# A nanobody at the surface of ribonuclease VapC

One arginine stands out on this face of ribonuclease VapC from a Thermoleophilaceae bacterium. It projects from a helix, and both a loop and the framework of the starting nanobody gather around it.

The target sequence: MISPDTSVLIAGFVPTHPFHSRAARRLAAVRRDGRLVAHTLAETYAVLTAPGGPYRAGPEAVVDYLEQFLGRPPAALSGSAYADHVRRLSRLALVGGAVYDALIALTATDAGATLVSLDRRAARSYRACGVEAELLN

The starting nanobody, our binder: QVQLVESGGGLVRPGGSLRLSCAASGSTFSIFAEGWYRQAPGKQRELVARILFDDTIEYADSVKGRFTISRDNAKNAVYLQMNSLKPEDTAVYYCNAWTLGGGVQEYWGQGTQVTVSS

A model of the two together, with the target as the first chain:
Amino acid sequence: MISPDTSVLIAGFVPTHPFHSRAARRLAAVRRDGRLVAHTLAETYAVLTAPGGPYRAGPEAVVDYLEQFLGRPPAALSGSAYADHVRRLSRLALVGGAVYDALIALTATDAGATLVSLDRRAARSYRACGVEAELLN
Amino acid sequence: QVQLVESGGGLVRPGGSLRLSCAASGSTFSIFAEGWYRQAPGKQRELVARILFDDTIEYADSVKGRFTISRDNAKNAVYLQMNSLKPEDTAVYYCNAWTLGGGVQEYWGQGTQVTVSS
């Protein structure tokens, strides 16, 4: 089972994206048998709808798009699992904003999903917490 | 949080070149968009060039073929090579970045002046 990160979901939303076709094929698999991380759902909405940002998509259009991938409930950590993962990050010396990418990756792993990404910088954060994402680019 | 510091501005004759640099510091957040805007006196700020996280690049029509944006992820730096400069390129140039992870945030540098004049 696979879980796309924000980069893949954006590429699927933007028909003119250089990697749109590749993302769309992987997202077809997500529709059949995949799962979103809850934080990735919120992050994708925020990026696509950001005023003044590169996409400036309508909120309803973004929600309609994301609904396609919610056949399973988004994966989220329990409160105790969340705390345990934060403790783990301290031992890995993962600090600041890298925490959020790490929590996405660990949440996907706990849900038994392979993380798929187009974002090489985010992939550095995933590797730092021991998670190897499948890169589409 | 994130601090963006521009450098490389100055006075140049028409047809000349400048290279702008923007150094980002104080952030471990993922960047999904970064680039350059400019504002000429009495005009609105406009996009000049932008790189997205997936290496997609956007240019304003007025600078295509003359300006080149690039980045160095190891140095957390973004560059704008400006060739064949024209008087209408005179403006304050601002570095801009969008981060995610702890929310979507936009950051601006303080700007660097570029003046193209005889």

Structures and changes in binding are all computed predictions, not measurements. Numbering is sequential along each chain, without an antibody scheme. Mutations are always in the binder, and each variant is compared with the parent sequence, the best design at that point.

## CDR1 and CDR2 at the helices and histidine loop

The first variant is F29→D + D54→G. F29 rests against target G97 and Y100, while D54 hydrogen-bonds to target H17. At first pass, the pair seems to help predicted binding. D29 forms a salt bridge with target R124, and G54 only grazes H17, which now bonds to the backbone of binder F53. A small polar residue plausibly suits the charged helix, but either mutation could be responsible. Both carry forward.

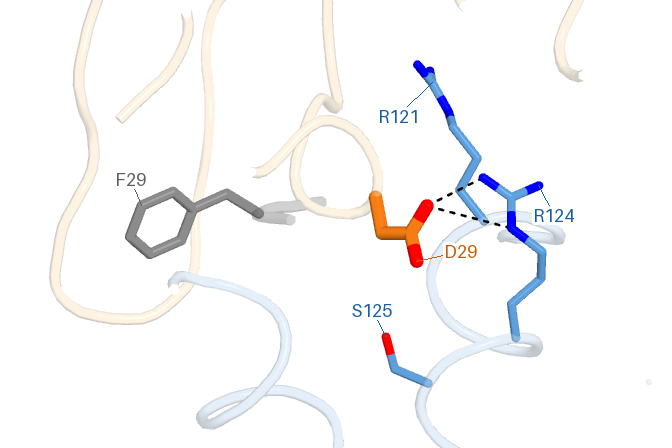
F29→D near target R121, R124 and S125, with the old binder laid onto the new pose; in close-ups, old side chains are gray, new ones orange and target residues blue. Throughout, dashed lines are the polar contacts of just the one model drawn; the text counts only contacts that most of the models share.

In F53→I + T56→A, the old phenylalanine lies against target T6, S7, I10 and D119, and the threonine against P18. The interface is predicted to be more stable. I53 keeps S7, I10 and the backbone bond to H17, while A56 touches both H17 and P18. Smaller side chains may settle more easily here. Both join the parent sequence.

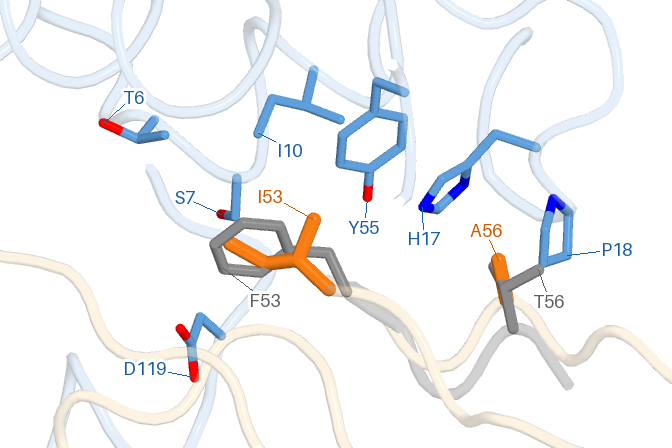
F53→I + T56→A among target S7, I10, H17 and P18.

## CDR3 and the acidic cluster

L100→R replaces a leucine touching target E43 and V47. It produces much tighter predicted binding. R100 forms salt bridges with target E43, D101 and D119. The likely reason is that its long, positively charged side chain complements clustered carboxylates, which leucine cannot do. The mutation is kept.

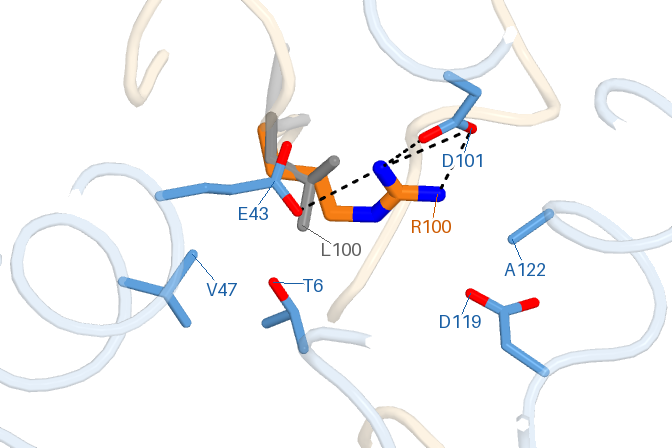
L100→R beside target E43, D101 and D119.

G102→S changes a glycine that only brushes target Y100. The variant seems binding-neutral in the prediction. Serine sits against that tyrosine, but the added contact apparently offers little, and the parent sequence stands.

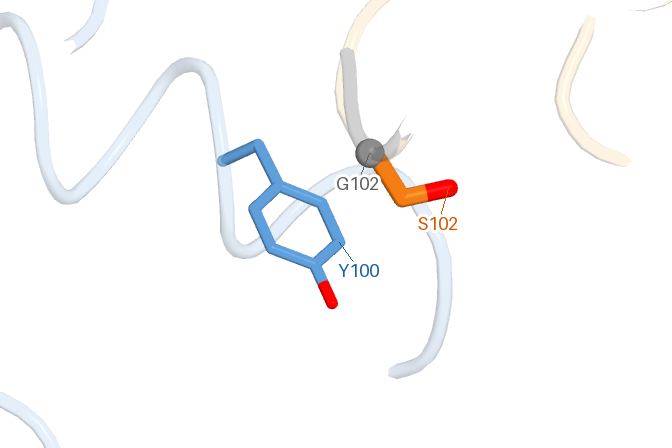
G102→S next to target Y100.

## Around the arginine and the glycine-proline loop

In A33→S + E34→R, the alanine scarcely reaches target P54, while the glutamate forms a salt bridge with R121, the prominent target arginine. The predicted interface is far less stable. Neither new residue holds a steady contact, and binder D29 and I31 also lose their grip on R121. Replacing an attraction with a like charge is the probable cause, though it is not tested alone. Both are discarded.

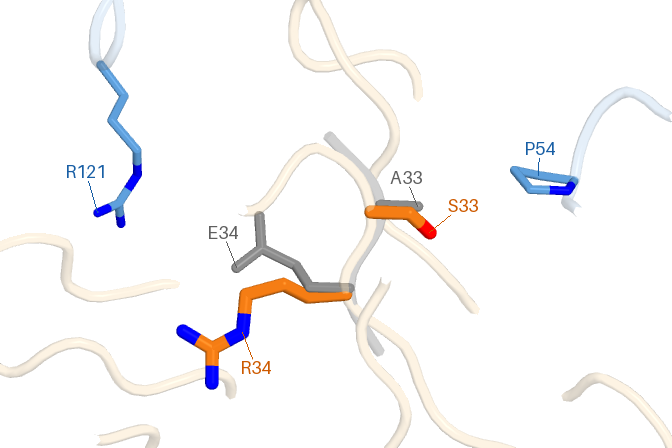
A33→S + E34→R with target P54 and R121.

W98→H + G101→K alters a tryptophan covering target G52 and G53, and a glycine whose backbone hydrogen-bonds to target H39 and E43. The result is weaker predicted binding. H98 bonds to the G52 backbone and stays against the loop, while K101 touches target G97 and loses the glycine's bonds. Those bonds or the broad tryptophan ring may be missed, and the variant is dropped.

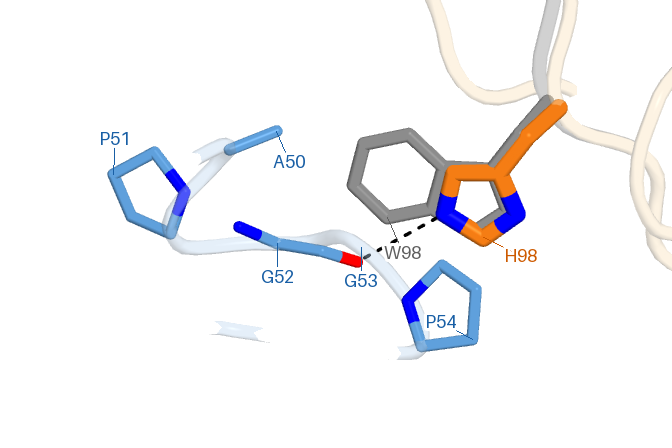
W98→H along the target loop from A50 to P54.

## The histidine loop and nearby helices

With T28→I + A56→T, the starting points are a threonine grazing target R121 and an alanine against H17 and P18. The pair seems to hurt predicted binding. I28 gains a backbone bond to R121 and T56 a hydrogen bond to H17, but framework N73 loses its contacts with target R121 and R124. New hydrogen bonds need not mean a net gain, and the contacts do not single out a cause. Neither mutation is kept.

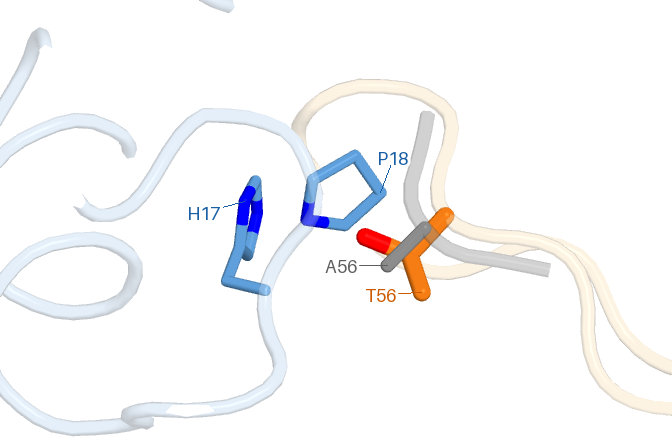
A56→T beside target H17 and P18.

Next is D29→S + I53→F. D29 touches target R121, pairs with R124 and hydrogen-bonds to S125; I53 lies against target S7, I10 and D119. The modelled interface is less stable. S29 keeps R121 and S125 but loses the salt bridge. F53 adds target T6, while binder A56 slips off H17, so the larger ring may displace its neighbors. The parent sequence stays.

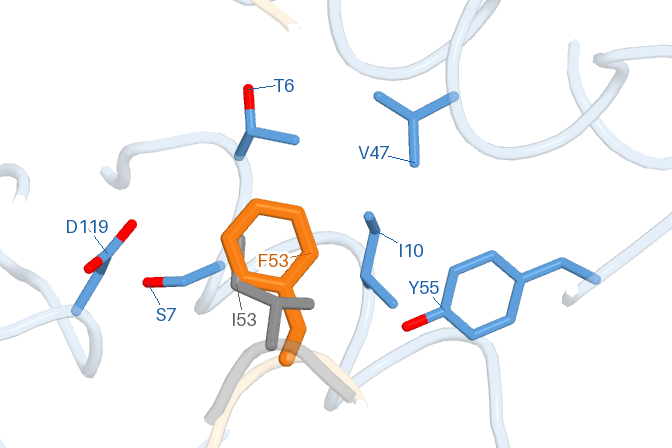
I53→F among target T6, S7, I10 and D119.

## The acidic cluster and its flanks

L52→V + R100→N replaces a leucine resting on target P54 and Y55, and the arginine bridging the acidic cluster. This produces much weaker predicted binding. V52 hardly reaches its partners, and N100 touches target E43 and V47 without salt bridges. Lost charge pairing and lost hydrophobic reach probably both contribute. The variant is set aside.

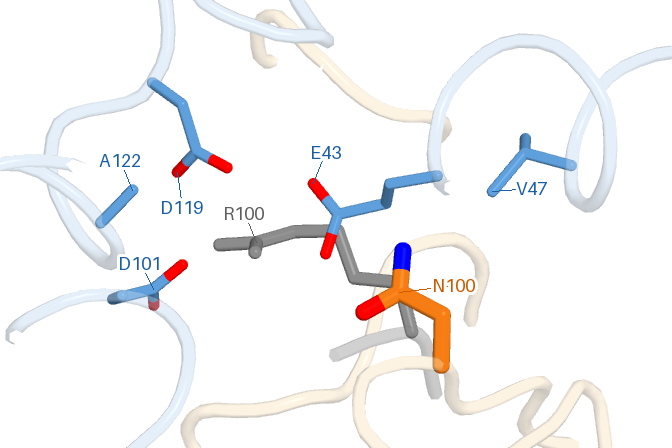
R100→N near target E43, V47, D101 and D119.

I53→V + R100→E changes the isoleucine at target S7, I10 and D119, along with that same arginine. The prediction suggests this hurts binding. Valine preserves the isoleucine's contacts, whereas E100 puts negative charge beside target E43 and D119, making it the likelier cause. The loss is smaller than in the asparagine variant, so charge here cannot explain everything. Neither mutation carries forward.

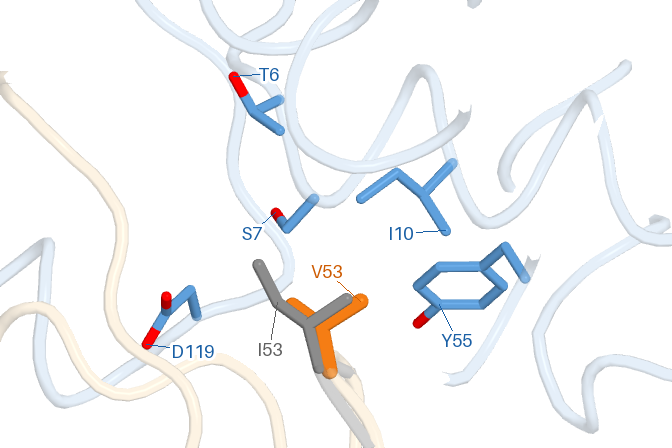
I53→V against target S7, I10 and D119.

## CDR1 between the basic helix and the hydrophobic patch

D29→Q + R50→F removes the aspartate at target R121, R124 and S125, and an arginine leaning on target P54. The interface is predicted to be less stable. Q29 makes only glancing contacts, and F50 finds no steady partner. Glutamine may be too long for this spot, but either mutation could explain the loss. Both are dropped.

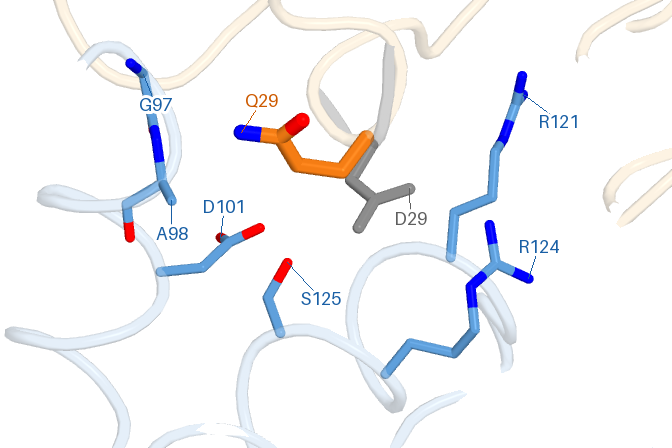
D29→Q near target D101, R121, R124 and S125.

D29→S now changes that aspartate alone, with its salt bridge to target R124 at stake. Predicted binding is essentially unaltered, and the parent sequence remains. Serine retains the R121 contact and the S125 hydrogen bond, so the salt bridge appears dispensable. This also points to I53→F as the likely source of the loss when the two are combined.

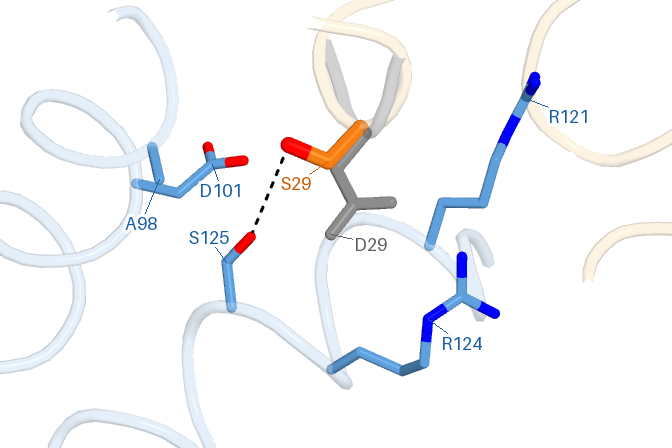
D29→S with target R121, R124 and S125.

In F32→I + G102→S, the phenylalanine spans target V47, P54 and Y55, and the glycine skims target Y100. The pair seems to hurt predicted binding. S102 again meets the tyrosine, while I32 reaches only V47, and binder R100 loses its bridge to target D119. Since G102→S is neutral alone, losing the aromatic ring is the likely cause. The variant is not kept.

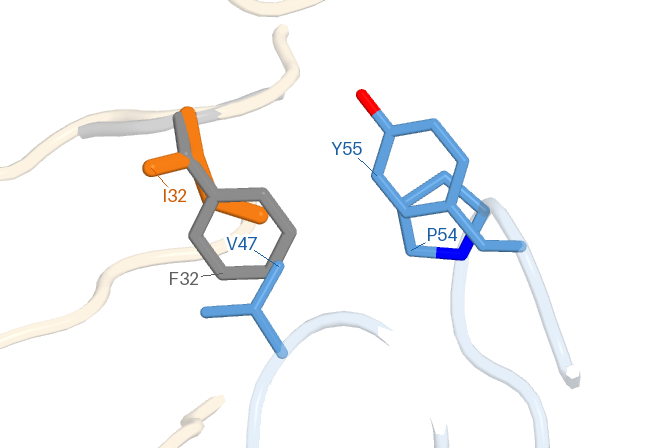
F32→I at target V47, P54 and Y55.

D29→N + G101→P changes the aspartate paired with target R124 and the glycine bonded to target H39 and E43. The computed interface is less stable. N29 hydrogen-bonds to R124 and S125, while P101 touches target Y100 and loses the backbone bonds. Proline has no amide hydrogen and restricts the backbone, making it the stronger suspect. The parent sequence stands.

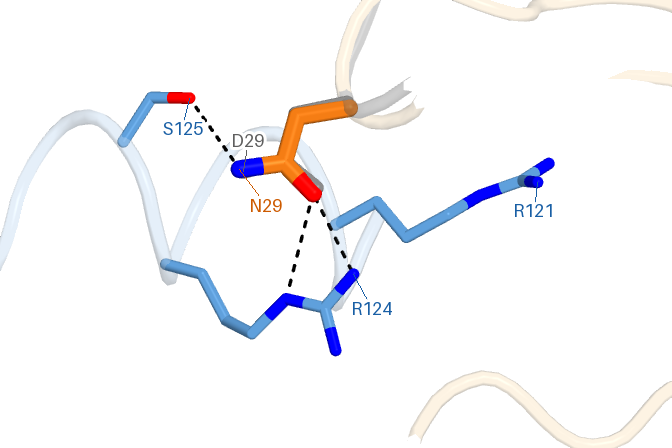
D29→N beside target R121, R124 and S125.

D29→N + F32→D alters the same aspartate and the ring covering target V47, P54 and Y55. What it produces is far weaker predicted binding. N29 again bonds to R124 and S125, but D32 only grazes V47. A short, charged side chain probably serves this hydrophobic patch poorly. This variant is also discarded.

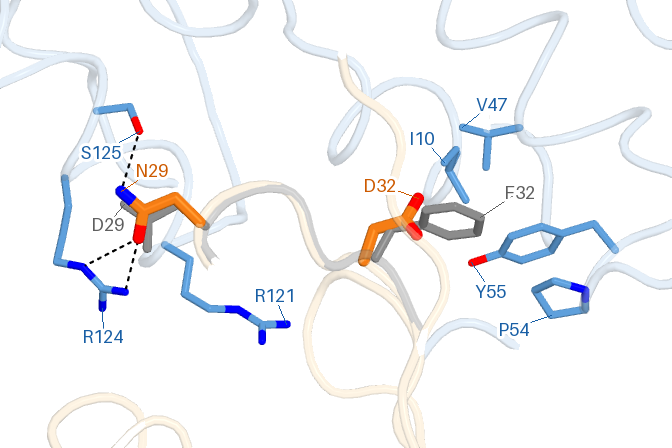
D29→N + F32→D with target R124, S125, V47, P54 and Y55.

## What the target asks of a binder

The best design carries F29→D + F53→I + D54→G + T56→A + L100→R. It is predicted to bind far better than the start, with a confidently modelled interface.

Its sequence: QVQLVESGGGLVRPGGSLRLSCAASGSTDSIFAEGWYRQAPGKQRELVARILIGDAIEYADSVKGRFTISRDNAKNAVYLQMNSLKPEDTAVYYCNAWTRGGGVQEYWGQGTQVTVSS

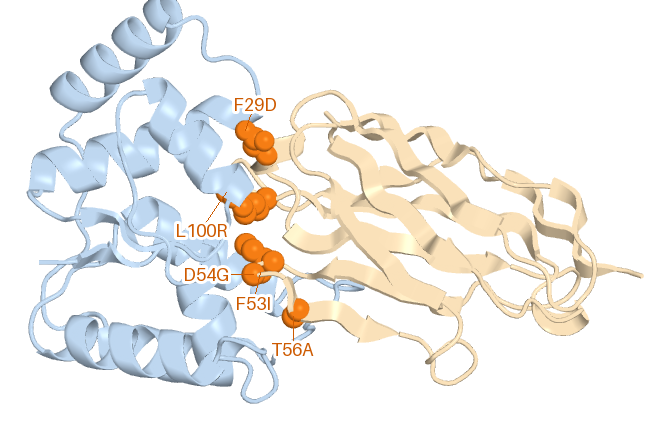
The final complex, with the target pale blue, the binder pale orange and side chains that differ from the start as orange spheres.

Most clearly, the predictions favor arginine at binder position 100, reaching target E43, D101 and D119. They also favor aromatic F32 over target V47, P54 and Y55, and acidic E34 opposite target R121. Position 29 accepts a small polar residue, aspartate or serine, near target S125, and position 53 appears to prefer isoleucine to phenylalanine beside target S7 and I10.

On evidence from paired mutations only, the predictions support keeping L52 and W98 against the target's glycine-proline loop, A56 by its H17, and G101 for backbone bonds to its H39 and E43. They disfavor like charges facing R121 or the acidic cluster, shorter or charged side chains at the hydrophobic patch, and lysine or proline at binder position 101.